# Design review: an antibody Fv against a bacterial helix-turn-helix transcriptional regulator

The target was a bacterial helix-turn-helix transcriptional regulator.

Target sequence: MVEKNPDLCDAFSPSELDFAAMRAKTAEVDGLAEVFKVLGDETRTKILYLLAHQPLCVCDLATILEMTLPAISHHLRLLKAMRLVKYVREGKMVYYSLDDDHIMNLIREAQEHLAEEA

Starting Fv, numbered sequentially along each chain: VH: QVQLQQSGPRLVRPSQTLSLTCAISGDSIKSSSVYWSWIRQSPSRGLEWLGRTFFNPKWFNDYAVSVKSRITVNPDTSRNQFTLQLNSVTPEDTALYYCARLSKLDEDSTIVFDYWGQGTLVTVSS VL: QSALTQPASVSGSPGQSITISCTGTSSDIGDYDIVSWYQQHPDKAPKVLLYEDSKRASGVSSRFSGSKSGNTASLTISGLQAEDQADYHCSSYLYPVGYVFGGGTKLTVL

All structures and binding outcomes here were computed predictions, not measurements.

## 1. VH S109→G

Carrying VH S109→G, the modelled complex appeared about as stable as that of the starting parent sequence. Serine at this CDR-H3 position only grazed target R89, as did glycine, suggesting that the hydroxyl contributed little. Elsewhere, VH P57 gained contact with target M104, while VL E52 lost its salt bridge to target R89. The swap was not kept.

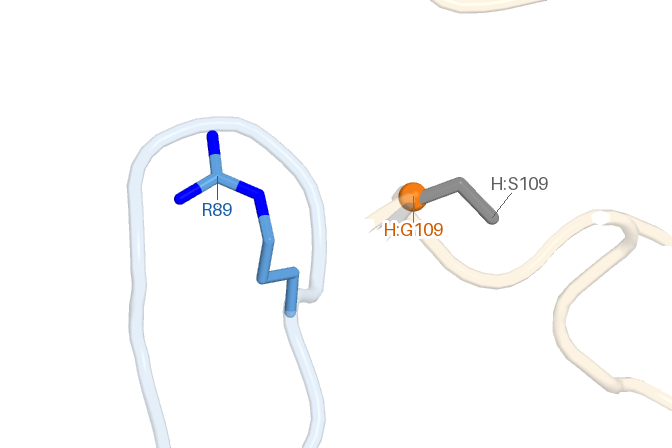
VH S109→G beside target R89, with the old side chain in gray, the new one in orange and target residues in blue. Only one of the repeated predictions is pictured each time, with dashes for its possible hydrogen bonds; the discussion ignores those that don't recur across predictions.

## 2. VH D108→R

When VH D108→R was applied, predicted binding persisted essentially unchanged. Arginine lost the aspartate's hydrogen bond from CDR-H3 to target Y87 but retained the backbone bond to target R89. New CDR-H2 contacts with target P55, K86 and L98 may have offset that loss and the loss of VL links to target R89 and K92. The parent sequence stood.

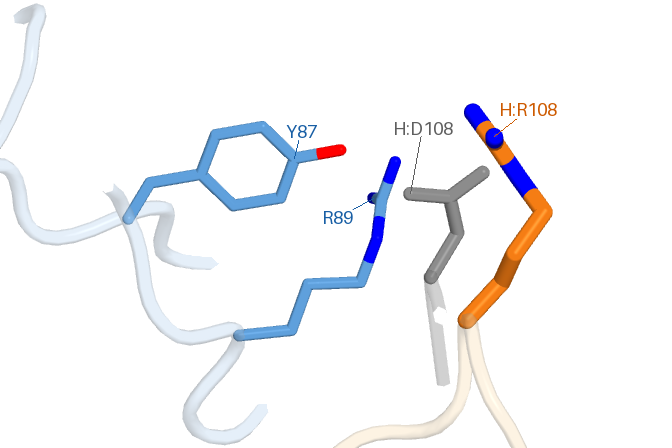
VH D108→R with target Y87 and R89.

## 3. VL Y95→M

VL Y95→M was evaluated for its effect on binding, and the prediction was neutral. The CDR-L3 tyrosine had rested against target M93, whereas methionine only brushed target M93 and Y95. VL G30 also lost its backbone hydrogen bond to target K92. The ring's packing seemed dispensable in this background, but the swap was not adopted.

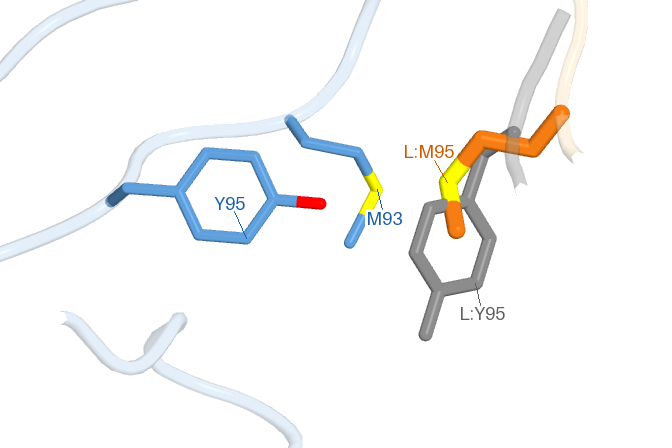
VL Y95→M with target M93 and Y95.

## 4. VL Y93→W

With VL Y93→W introduced, predicted affinity fell sharply. The tyrosine, in CDR-L3, had lain against target E90 and G91. A larger indole may not have fitted beside that loop, but the variant could not be placed reliably, so its contacts offered no explanation. Tyrosine stayed.

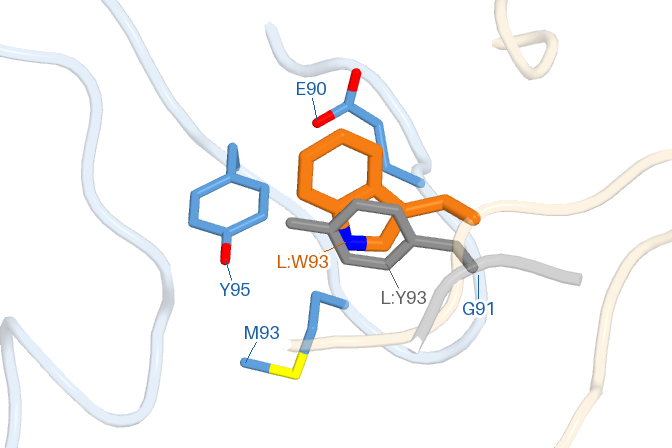
VL Y93→W with target E90, G91, M93 and Y95.

## 5. VH P57→F

The VH P57→F variant was predicted to bind more strongly than the parent sequence. Proline in CDR-H2 had touched target A52 and H53, while phenylalanine lay along target L98, D99, D100 and D101. VH F54 and F60 gained packing against target P55 and H53, respectively, and VH N56 moved its hydrogen bond from target S97 to the L98 backbone.

The broad ring probably helped the loop cover more surface, outweighing a lost hydrogen bond between VL G30 and target K92. This variant became the parent sequence.

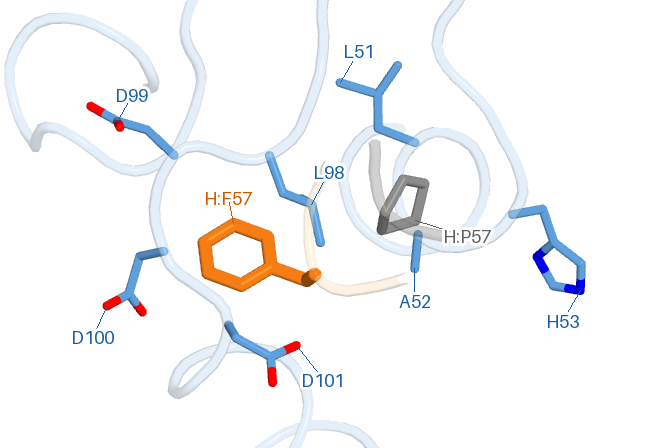
VH P57→F with target A52, H53 and L98 through D101.

## 6. VL Y32→D

Computed binding after VL Y32→D was stronger. The CDR-L1 tyrosine had made no lasting contact with the target, whereas aspartate formed a salt bridge with target K92. Placing a negative charge within reach of that lysine probably turned an idle position into a useful one. The swap joined VH F57 in the parent sequence.

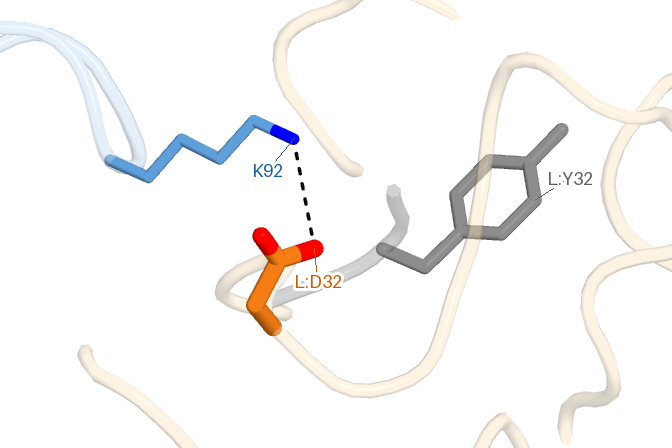
VL Y32→D beside target K92, with the old binder laid onto the new pose.

## 7. VH S32→G + VH S33→G + VH N56→S

Carrying VH S32→G + VH S33→G + VH N56→S, the modelled complex appeared less stable than that of the parent sequence. In CDR-H1, G32 lost the serine's hydrogen bond to target K86, and position 33 remained marginal. In CDR-H2, S56 bonded to target S97 instead of the L98 backbone, while VH F57 left target D99 through D101 and touched A52.

Lost contacts or added glycine flexibility could have been responsible, but no swap was tested alone. None was kept.

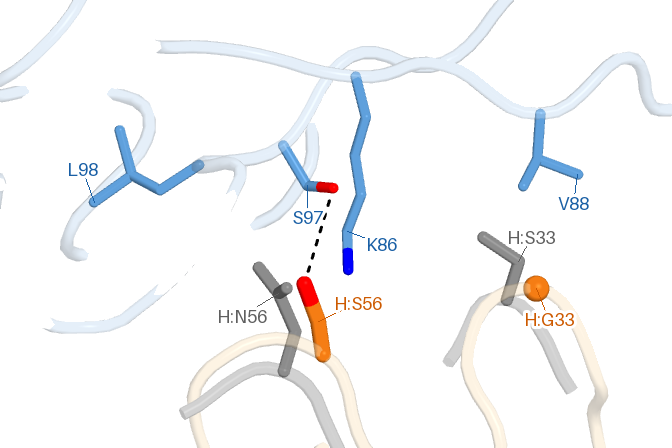
VH N56→S + VH S33→G with target K86, V88, S97 and L98.

## 8. VH D108→G + VL I34→V + VL Y99→D

When VH D108→G + VL I34→V + VL Y99→D was applied, predicted binding weakened. VH G108 lost the hydrogen bonds to target Y87 and R89, while VL V34 in CDR-L1 preserved contact with target G91. In CDR-L3, VL D99 replaced a ring that had packed against and hydrogen-bonded to target E90 with a like charge close to it.

The VL D32 salt bridge to target K92 also disappeared. Repulsion was a plausible contributor, though inseparable from the other changes, and the variant was dropped.

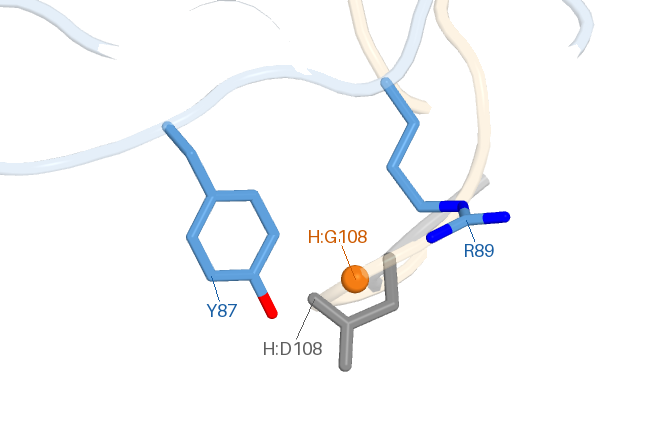
VH D108→G with target Y87 and R89.

## 9. VL Y95→W

VL Y95→W was evaluated for binding, and the prediction was strongly unfavorable. In the current parent sequence, this tyrosine hydrogen-bonded to target D60 and nestled against target M93 and Y95. Tryptophan kept only a glancing contact with target Y95, and nearby VL Y93 lost its packing and hydrogen bond to that residue.

Since flexible methionine had been tolerated in the earlier background, the rigid bulk of the indole seemed the likelier problem. The swap was discarded.

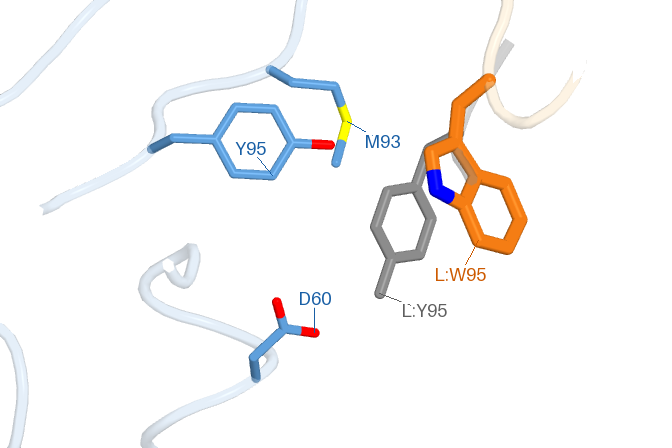
VL Y95→W with target D60, M93 and Y95.

## 10. VH S33→D + VH N56→I + VH K58→H

With VH S33→D + VH N56→I + VH K58→H introduced, predicted affinity fell. VH D33 gained a salt bridge to target K86 and contact with target V88. In CDR-H2, however, I56 leaned on target S97 without bonding to the L98 backbone, and H58 lost the lysine's bond to the target A52 backbone and its packing against H53.

Those losses may have outweighed the new charge pair, although the swaps were not separated. The parent sequence stood.

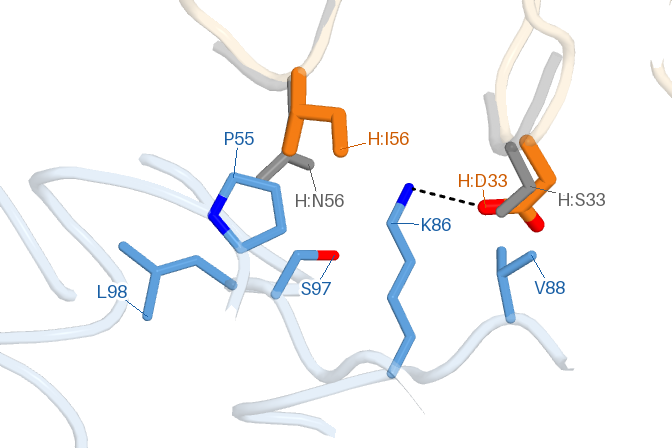
VH N56→I + VH S33→D with target P55, K86, V88, S97 and L98.

## 11. VH S109→D + VL D33→W + VL Y99→H

The VH S109→D + VL D33→W + VL Y99→H variant was expected to bind less strongly. VH D109 gained hydrogen bonds and packing with target Y87 and R89, but VH D108 lost its bond to the former and VH T110 its hold on the latter. VL W33 gave up the aspartate's salt bridge to target K92 and found no stable partner, while VL H99 preserved the interactions with target E90.

CDR-H3 seemed merely to have traded contacts while CDR-L1 lost a charge pair. None of the swaps was carried forward.

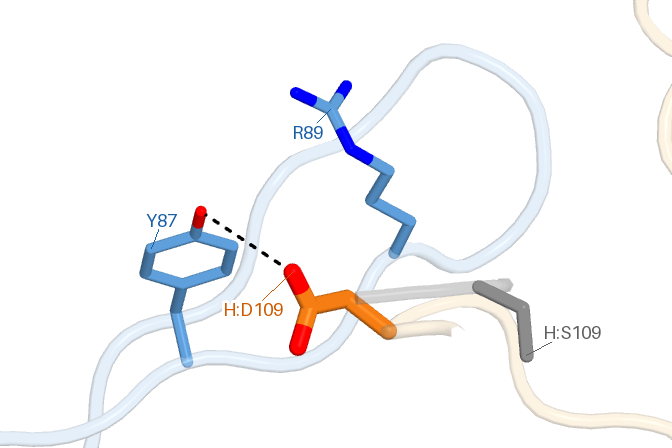
VH S109→D beside target Y87 and R89, with the old binder laid onto the new pose.

## 12. VH T110→V

Predicted binding after VH T110→V was about the same. The CDR-H3 threonine had hydrogen-bonded to the backbone of target R89 and G91. Valine, similar in shape but lacking the hydroxyl, sat against target R89 and E90, and VL E52 gained a salt bridge to target R89. Gains and losses apparently balanced, and the parent sequence was unchanged.

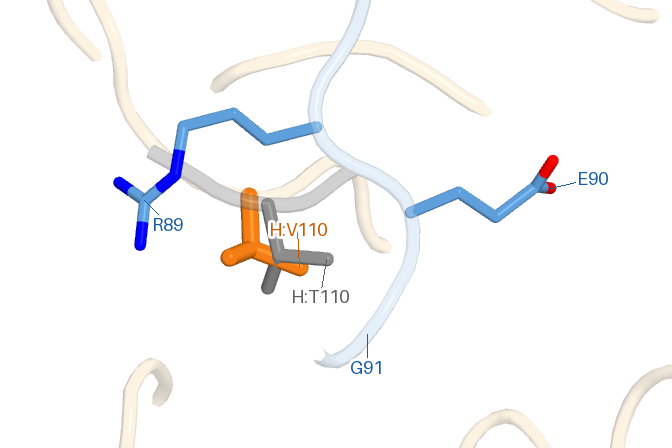
VH T110→V with target R89, E90 and G91.

## 13. VH S33→F

Carrying VH S33→F, the modelled complex appeared less stable. The CDR-H1 serine had scarcely reached target K86 and V88, whereas phenylalanine pressed against both. The added contact did not explain the decline, and serine was retained.

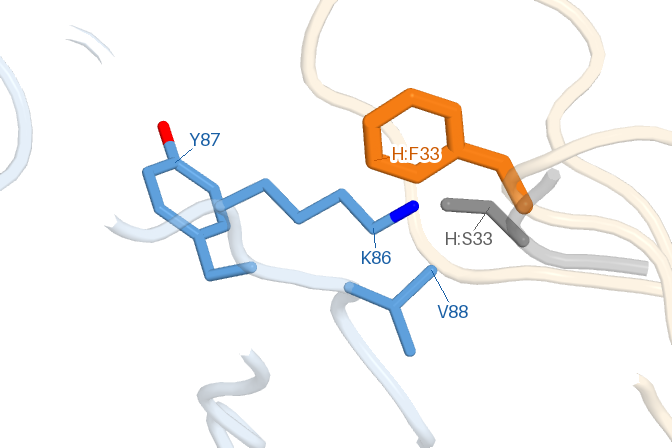
VH S33→F with target K86, Y87 and V88.

## 14. VH I111→F

When VH I111→F was applied, predicted binding weakened greatly. The CDR-H3 isoleucine had fitted against target V88 and E90 while pairing backbone to backbone with target R89. Phenylalanine only skimmed that arginine, and VH S32, Y35 and D108 lost their respective contacts with target K86, V88 and Y87.

The ring probably pushed the binder off this strand, which a new bond from VH N56 to target K86 did not make up for. Isoleucine stayed.

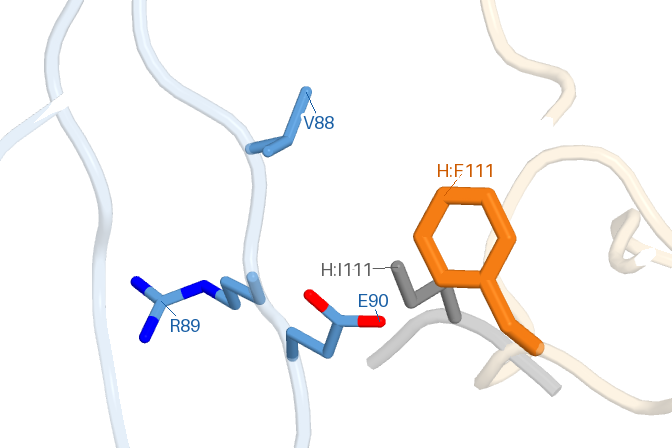
VH I111→F with target V88, R89 and E90.

## 15. VH S32→I

VH S32→I was evaluated for binding, and the prediction was unfavorable. Isoleucine replaced the serine's hydrogen bond to target K86 with nonpolar contact, and VH N56 switched its bond from the target L98 backbone to K86. A small polar group probably suited the lysine better. The swap was not kept.

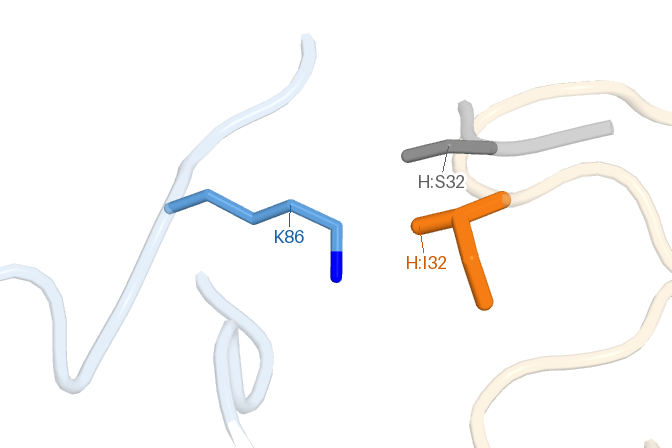
VH S32→I with target K86.

## 16. VH K58→Q + VH K104→R + VH T110→V

With VH K58→Q + VH K104→R + VH T110→V introduced, predicted affinity rose. VH Q58 kept the hydrogen bond to the target A52 backbone, though not the packing against H53. In CDR-H3, R104 hydrogen-bonded to the target Y87 backbone, where lysine had made no persistent contact. VH V110 again met target R89 and E90, with VL E52 bridging to target R89.

Valine alone had been neutral, so arginine's longer reach was a plausible but unisolated source of the gain. All three swaps were kept.

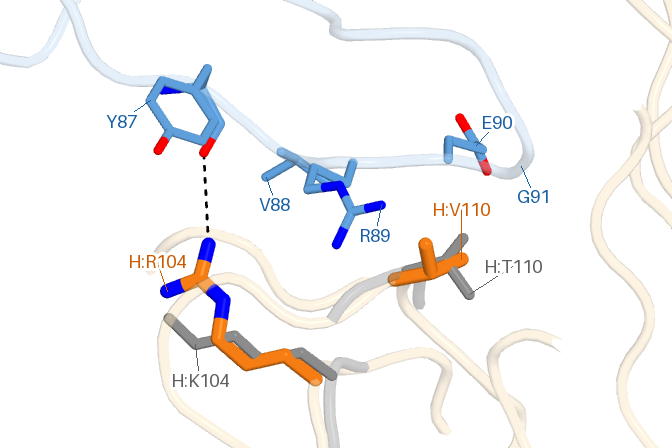
VH T110→V + VH K104→R with target Y87 through G91.

## Final design and what the target wants

The best design combined VH P57→F + VH K58→Q + VH K104→R + VH T110→V + VL Y32→D. It was predicted to bind far better than the start, with moderate confidence in the modelled interface.

Final Fv: VH: QVQLQQSGPRLVRPSQTLSLTCAISGDSIKSSSVYWSWIRQSPSRGLEWLGRTFFNFQWFNDYAVSVKSRITVNPDTSRNQFTLQLNSVTPEDTALYYCARLSRLDEDSVIVFDYWGQGTLVTVSS VL: QSALTQPASVSGSPGQSITISCTGTSSDIGDDDIVSWYQQHPDKAPKVLLYEDSKRASGVSSRFSGSKSGNTASLTISGLQAEDQADYHCSSYLYPVGYVFGGGTKLTVL

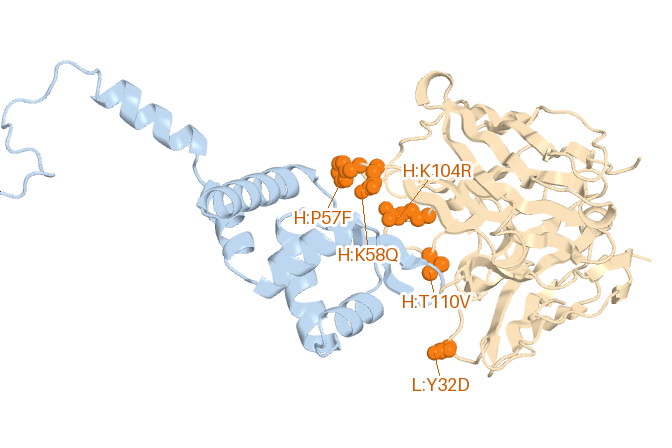
The whole final complex, with the target in pale blue, the binder in pale orange and side chains that differ from the start as orange spheres.

The predictions favored a close fit between CDR-H3 and the target strand from K86 to E90. That meant a branched aliphatic side chain at VH 111 and, alongside in CDR-H1, a small hydrogen-bonding one at VH 32. Target E90 was met by basic VH R52 and the polar ring of VL Y99, and target K92 by acidic VL D32 and D33.

In CDR-H2, they favored an aromatic ring at VH 57, flanked at 56 and 58 by polar side chains able to reach the target backbone. VH Q58, R104 and V110 were supported only as a set, while single swaps at VH 108, 109 and 110 made little difference.

Above all, the predictions argued against extra bulk at VH I111, VL Y93 and VL Y95, and also against large hydrophobic residues at VH 32 and 33. An acid facing target E90 and the loss of VL D33 looked unfavorable too, though each was seen only in combination with other swaps.